The surface covered by the binder centers on a strand near the C-terminus of the target, UPF0102 protein GCM10011511_10800 from Bacteroidota, and extends onto nearby helices and loops. It offers the 94-residue minibinder a mix of exposed backbone, hydrophobic side chains and charges. Nothing here was measured: every structure and effect comes from a prediction model.

Target sequence: MPSNTEIGSRGEMLAAQWLTKQGFDILKRNFRHGRYEVDIIAGRNAILHFIEVKSRRSITYGHPEESISRKKLEHILQGAAGWLCQWPGYRRVQYDVLAITIRNGAPPEYAFFEDVYL

Starting binder: GPHLERLLRQMRAAYAAIALIREVLGTDDVRIIVKVRPDTAAERRAFPPGALQVTIEAPYTPGDAEIVRRRVREIFAAEGLGVEVAFAPYRPDQ

Predicted structure:
């Protein structure tokens, strides 16, 4: 059985591939600012997306708030003016969650939740 | 906590919808996108203000599509979420 690290690594690779097919321009992976790391920064339609990738083997596990930090979300969104200066050509910033369920013998399931806010 | 409740409702509804879609369409290749704000003018015209845009990528027939749209709206409504449902062009596992 793959380890949690192997599942996370596969999930991030699958996420980047899927997002590219969805028309995103992948700008950065594993972006670190202060103590926070964002899995993917991507652009589409003049929107700068900060994307958290959640990989799992079972869709029935029901604790998504354990994997989403309010402090990280607030940190990223409060810095929006700075991000737009750093990546010019975008008009707003949003925070997204891409949940990938990795399945044996079947295509991965993708559930993409855009514009998460508190 | 209550500050994450909207996302939790969206996730529960999305996963229930995926299970329904697999059953009705007979496919394991399902992708769902849940979106709060339209990106384009075309999307803004297609969806009422305040409704979530739910886009499904799965192989379908026109008859099954209407069944899926109705059932998915009901699933999201059970979580207190108003949605408009659309199908995007389907591309096999890539």
């Amino acid at each position: 059985m793959p380890s949690n690290t192997e599942i996370g690594s596969r999930g991030e690779m699958l996420a980047a591939q899927w997002l590219t097919k969805q028309g995103f321009d992948i700008l950065k992976r594993n972006f670190r600012h202060g103590r926070y790391e964002v899995d993917i920064i991507a652009g589409r339609n003049a929107i700068l997306h900060f994307i958290e990738v959640k990989s799992r083997r079972s869709i029935t596990y029901g604790h998504p708030e354990e994997s989403i930090s309010r402090k990280k979300l607030e940190h990223i969104l409060q810095g929006a003016a700075g991000w737009l200066c750093q990546w010019p050509g975008y008009r707003r910033v949003q925070y997204d969650v891409l949940a990938i369920t990795i399945r044996n013998g079947a295509p991965p399931e993708y559930a993409f939740f855009e514009d998460v806010y508190l | 906590g209550p500050h994450l409740e909207r996302l939790l409702r969206q996730m529960r509804a999305a996963y229930a919808a995926i299970a329904l879609i697999r059953e009705v369409l007979g496919t394991d290749d399902v992708r769902i996108i849940v979106k709060v704000r339209p990106d384009t003018a075309a999307e803004r015209r297609a969806f009422p203000p305040g409704a979530l845009q739910v886009t499904i990528e799965a192989p379908y027939t026109p008859g099954d599509a209407e069944i899926v749209r109705r059932r998915v709206r009901e699933i999201f409504a059970a979580e207190g979420l108003g949605v408009e449902v659309a199908f995007a062009p389907y591309r096999p596992d890539q």

At the start, the binder's first strand pairs with the target's backbone at Tyr110, Phe112 and Glu114, while its first helix lies over the target's Ile68, Phe113 and Val116. All swaps are in the binder. Each mutant is compared with the baseline, the best design up to that point.

What happens with A14D/V30M/E57H, in the first helix, a loop and the second strand?

Result: The mutant ranks far worse and is dropped. In the baseline, Ala14 rests on the target's Phe113, Val30 grazes its Glu109 and Tyr110, and Glu57 hydrogen-bonds to its Gln22. The mutant has no reliable pose, so its contacts are unknown. Burying aspartate against an aromatic ring could be costly, but no single swap can be blamed.

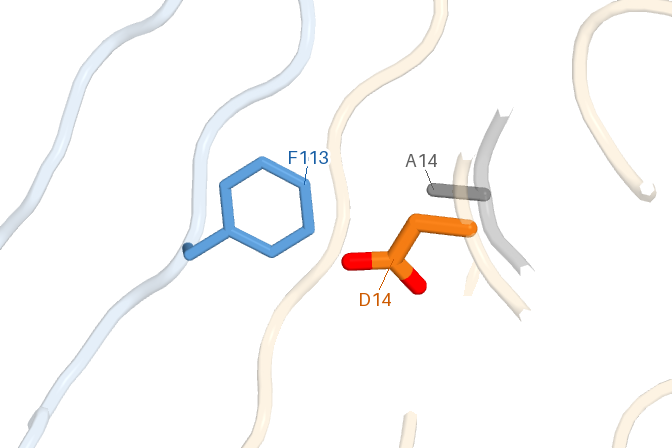
A14D laid onto the earlier pose near the target's Phe113, with the old side chain gray, the new one orange and target residues blue. Throughout, dashed lines are the polar contacts of just the one model drawn; the discussion ignores those that don't recur across predictions.

How does D93H, near the binder's C-terminus, compare?

Result: It ranks about the same, and the baseline stays. Histidine lies against the target's Pro107 and Pro108, which aspartate only brushed, while the binder's Leu8 loses contact with the target's Pro64. Rings often sit well against proline, but this brings no net benefit.

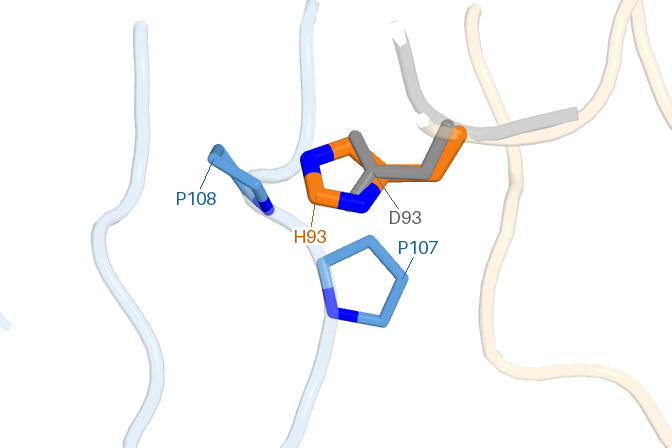
D93H beside the target's Pro107 and Pro108.

What is the effect of A14I/I18R/I32Y, in the first helix and first strand?

Result: The predicted effect is strongly negative, and the swaps are discarded. In the baseline, Ala14 meets the target's Phe113 and Ile18 its Glu109, while Ile32 pairs with its strand and touches its Ala111. The model cannot place the mutant with confidence. All the new side chains are larger, so crowding is a plausible cause.

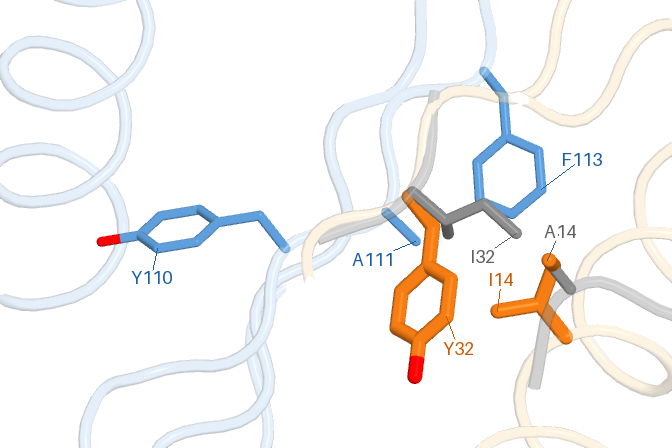
I32Y and A14I with the target's Tyr110, Ala111 and Phe113.

Where does E57D, in the second strand, rank?

Result: It is level with the baseline and is not adopted. The shorter acid loses the hydrogen bond to the target's Gln22, while the binder's Leu4 gains contact with the target's Ile68. The bond appears dispensable, as exposed ones often are when water can substitute.

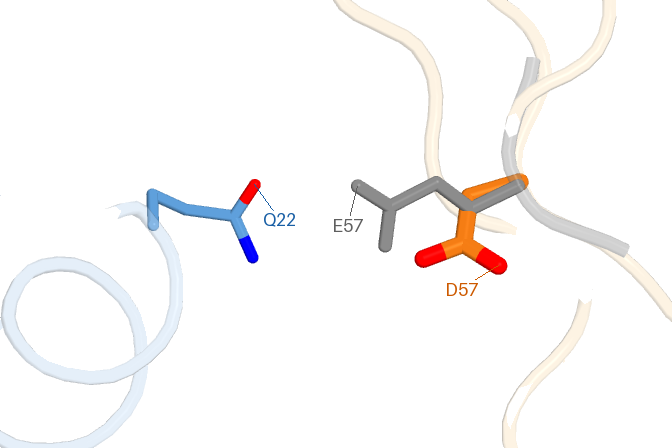
E57D near the target's Gln22.

How does Y15W/I18M/D28E, in the first helix and the following loop, fare?

Result: It is inferior by the score, so the baseline holds. Tyr15 lay against the target's Arg56 and Ile59, whereas tryptophan contacts its Ala99 and Ala111. Met18 still touches the target's Glu109, and Glu28 keeps the salt bridge and backbone hydrogen bond to its Arg103. The relocated ring or the more flexible side chains may be responsible, but their effects cannot be separated.

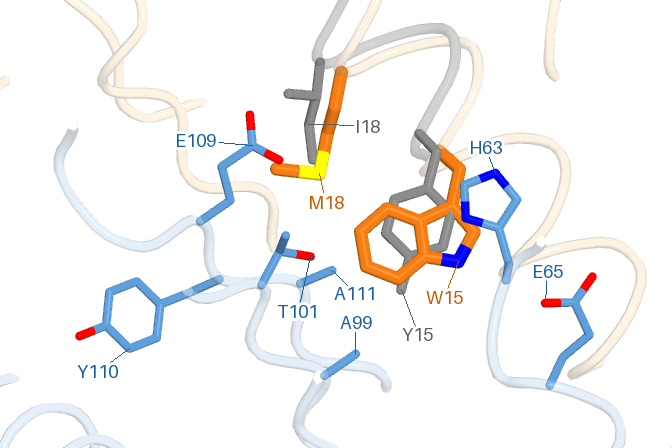
Y15W and I18M among target residues including Ala99, Glu109 and Ala111.

What follows from L7G/R37Y/Q94Y, in the first helix, the first strand and the C-terminus?

Result: The mutant is expected to reduce affinity sharply and is set aside. Leu7 nestled among the target's Ile68, Phe113 and Val116, a patch that glycine hardly reaches. Tyr37 gives up arginine's salt bridge to the target's Asp115. Tyr94 gains packing on the target's Trp18 and Lys21 and a hydrogen bond to its Gln22, but these apparently cannot make up for the losses.

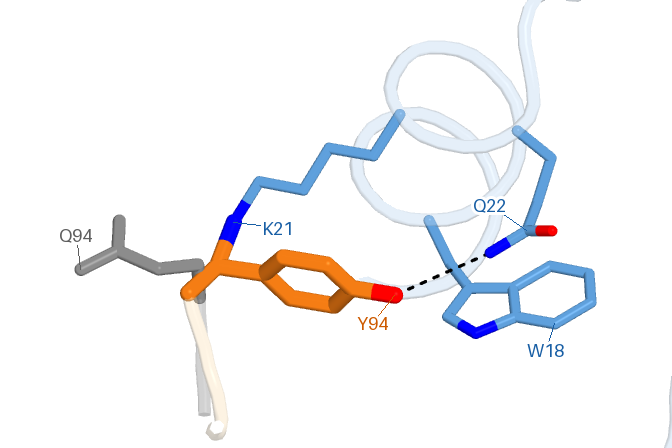
Q94Y with the target's Trp18, Lys21 and Gln22.

What does V30A do in the loop before the first strand?

Result: It ranks better and becomes the baseline. Valine only skimmed the target's Glu109 and Tyr110, and alanine only skims its Arg103 and Pro107, but the pose shifts. The binder's Val34 now makes backbone hydrogen bonds with the target's Tyr110 and Phe112, instead of Phe112 and Glu114. The binder's Ile33 gains packing on the target's Tyr110, and its Tyr15 on the target's Ala99. The benefit probably comes from this realignment, which removing the branched valine may permit.

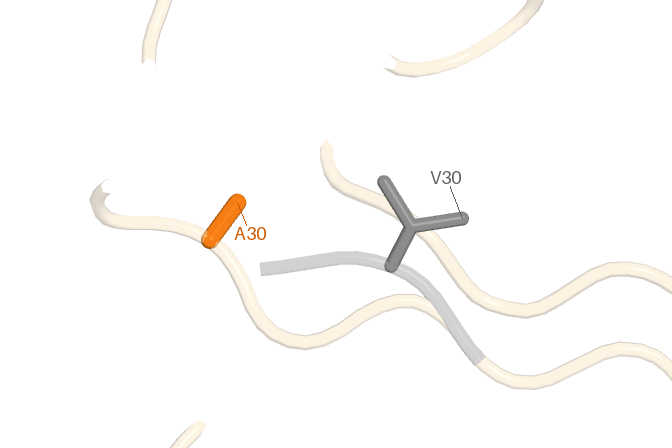
V30A, with the old binder laid onto the new pose and no target residue close enough to draw.

How does R12Y/R45Q/D93I, in the first two helices and the tail, perform?

Result: It is far inferior by the score and is not kept. Tyr12 retains arginine's contact with the target's Pro64 and adds its Gly62, and Ile93 reaches its Trp18 and Tyr110. Gln45, however, loses arginine's salt bridge to the target's Asp115 and packing on its Tyr117. The pose moves, taking the binder's Ile33 off the target's Tyr110 and its Lys35 off the target's Trp18 and Gln22. These losses may outweigh the added hydrophobic contact.

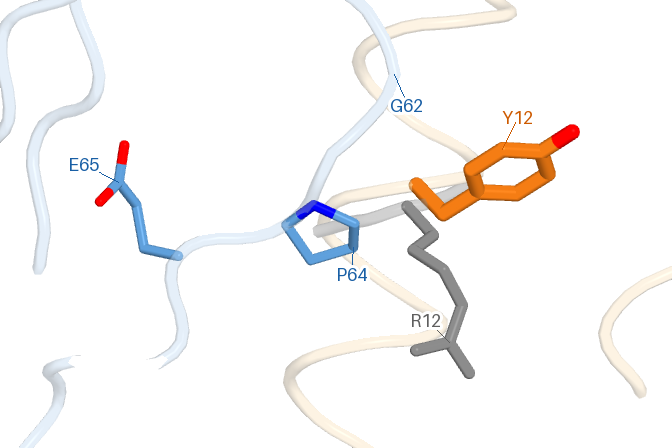
R12Y beside the target's Gly62, Pro64 and Glu65.

What about L7N, in the first helix?

Result: It ranks much worse, so leucine stays. Asparagine keeps contact with the target's Val116 but loses its Ile68 and Phe113. The binder shifts, and its His3 and Gln10 leave the target's Leu118 and Phe113, respectively. A polar amide is a poor match for this greasy patch. Together with the earlier glycine mutant, this suggests that position 7 needs hydrophobic bulk.

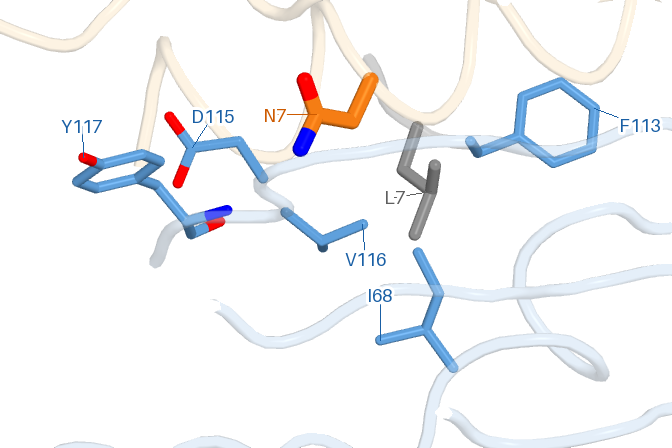
L7N among target residues including Ile68, Phe113 and Val116.

What is the outcome of A30D, in the loop before the first strand?

Result: The predicted effect is neutral, and alanine is retained. Like alanine, aspartate makes only glancing contact with the target's Arg103 and Pro107, and no salt bridge forms. The position seems to tolerate a small charged residue without profiting from it.

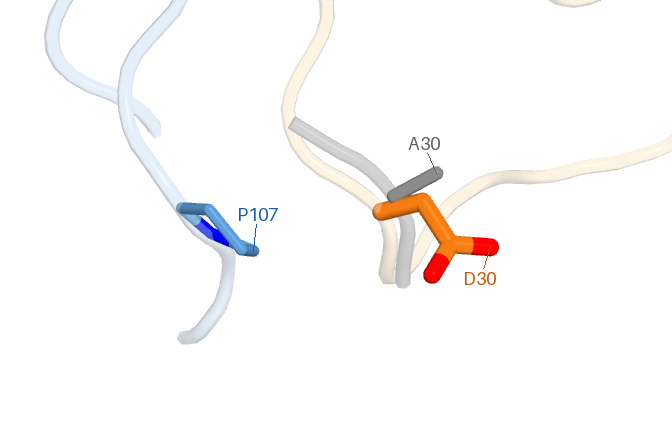
A30D near the target's Pro107.

How does L8I/R12D/Q94R, in the first helix and at the C-terminus, compare?

Result: A large reduction in affinity is expected, and the baseline is unchanged. Ile8 contacts the target's Glu65, where leucine brushed its Ile68. Asp12 loses arginine's packing on the target's Pro64, and Arg94 finds no steady partner. The pose shifts, and the binder's Arg31 and Ile33 both leave the target's Tyr110. Placing an acid near the target's Glu65 and Glu66 might be unfavorable, though that swap is not tested alone.

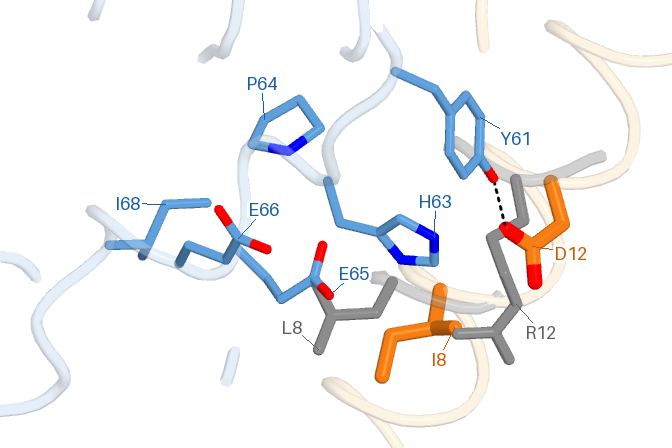
L8I and R12D along a target stretch including His63, Pro64, Glu65 and Ile68.

What comes of L8Y/D28I/V34F, in the first helix, the following loop and the first strand?

Result: The mutant ranks far below the baseline and is dropped. Tyr8 gains packing on the target's Pro64 and Ser67, while Ile28 trades the salt bridge with its Arg103 for contact with its Pro107. Phe34 lies on the target's Ala111 and Phe113 and pairs with its Phe112 and Glu114, as valine did at the start. The binder's Arg31, Ile32 and Ile33 lose their hold on the target's Tyr110. The altered pairing and the missing charge could each contribute.

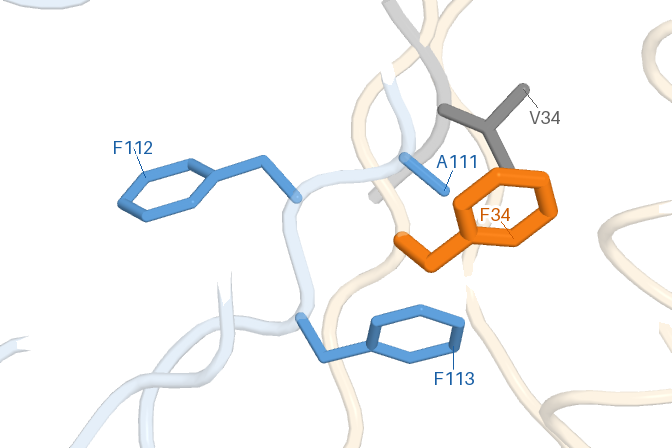
V34F by the target's Ala111, Phe112 and Phe113, with the old binder laid onto the new pose.

What does G1D do at the N-terminus?

Result: The predicted effect is strongly negative, and glycine stays. Aspartate forms a salt bridge with the target's Arg70, which glycine scarcely touched. That looks favorable, so the contacts do not explain the outcome.

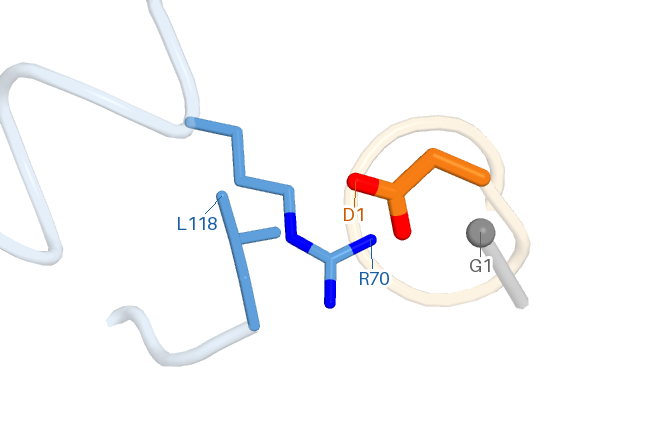
G1D with the target's Arg70 and Leu118.

How does G1D/L8Q/I33V, at the N-terminus and in the first helix and strand, fare?

Result: It is superior by the score, and all three swaps enter the baseline. Asp1 forms the salt bridge with the target's Arg70 and also packs against it. Gln8 has no steady contact, where leucine had only a faint one with the target's Ile68. Val33, smaller but still suited to a strand, keeps isoleucine's packing on the target's Trp18 and Tyr110. Since G1D alone ranks far worse, the gain seems to depend on one or both of the other swaps, though the contacts do not show how.

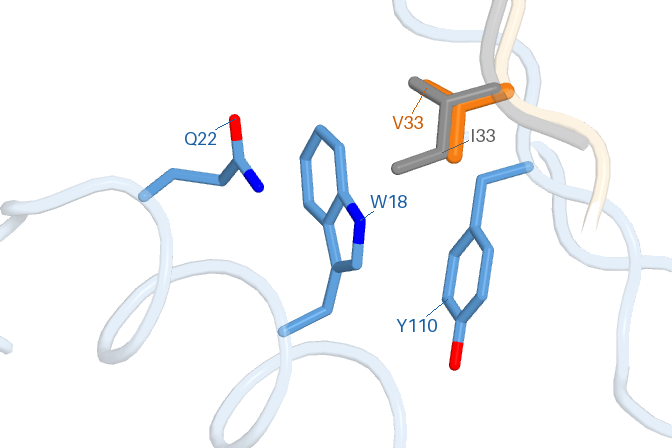
I33V with the target's Trp18, Gln22 and Tyr110.

What happens with I18Q/P49A/D64Q, in the first helix, a loop and the third helix?

Result: It ranks far worse and is discarded. Gln18 keeps isoleucine's contact with the target's Glu109 and adds a hydrogen bond to the backbone of its Tyr110. Binder positions 49 and 64 have no steady target contact before or after. The pose shifts: the binder's Ile32 loses its backbone bond to the target's Tyr110, and its Leu7 leaves the target's Phe113. Glutamine may be competing with the strand pairing.

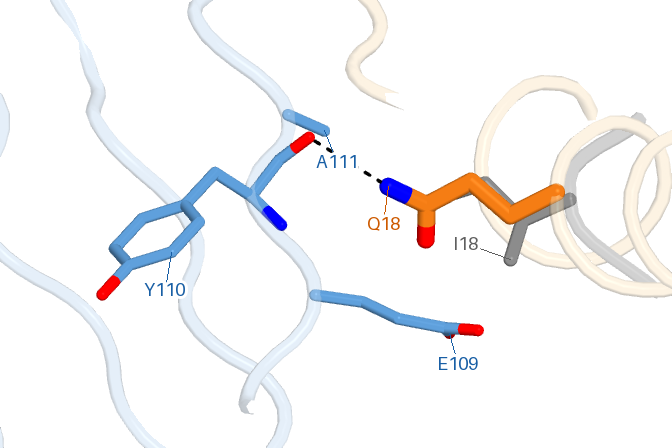
I18Q, from the combined mutant, with the target's Glu109, Tyr110 and Ala111.

And how does I18Q perform by itself?

Result: It is expected to reduce affinity greatly, so isoleucine remains. Glutamine again touches the target's Glu109 and hydrogen-bonds to its Tyr110 backbone. This time the strand pairing survives, so disrupted pairing cannot be the whole explanation. The new bond may not repay the cost of replacing a hydrophobic side chain with a partly buried amide.

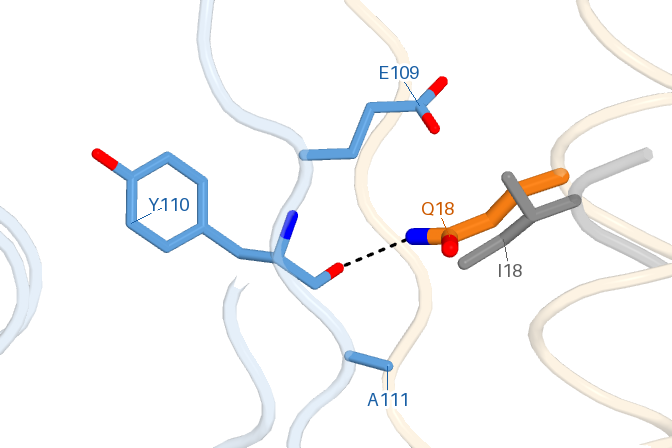
I18Q alone, with the target's Glu109, Tyr110 and Ala111.

The best design overall carries G1D/L8Q/V30A/I33V. It ranks better than the start, and its interface is predicted with confidence.

Final binder: DPHLERLQRQMRAAYAAIALIREVLGTDDARIVVKVRPDTAAERRAFPPGALQVTIEAPYTPGDAEIVRRRVREIFAAEGLGVEVAFAPYRPDQ

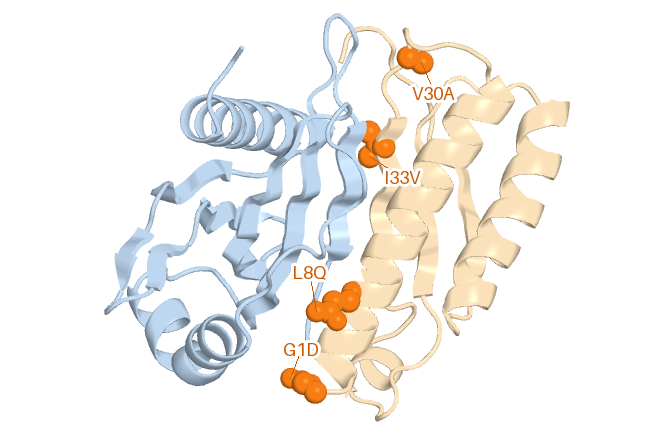
The final complex, with the target pale blue, the binder pale orange and the side chains that differ from the start as orange spheres.

The predictions favor a binder that combines strand pairing with hydrophobic packing. Binder residues 32, 34 and 36 make backbone hydrogen bonds along the target's Tyr110, Phe112 and Glu114. A branched hydrophobic residue at 33 covers the target's Trp18 and Tyr110, and alanine or aspartate suits the loop at 30. In the binder's helix, the clearest preferences are for leucine at 7, against the target's Ile68, Phe113 and Val116, and isoleucine at 18, beside its Glu109. The binder's Met11 and Ala14 also cover the target's Phe113, and position 14 probably needs to stay small.

Around the edge, the favored design sets Arg22 against the target's Glu109, Asp28 against its Arg103 and Asp1 against its Arg70, though Asp1 is favored only in combination with other swaps. The predictions argue against polar amides at 7 and 18 and, less certainly, against bulky residues at 32 and 34. They give little reason to chase an extra hydrogen bond or salt bridge for its own sake, especially at the expense of hydrophobic packing.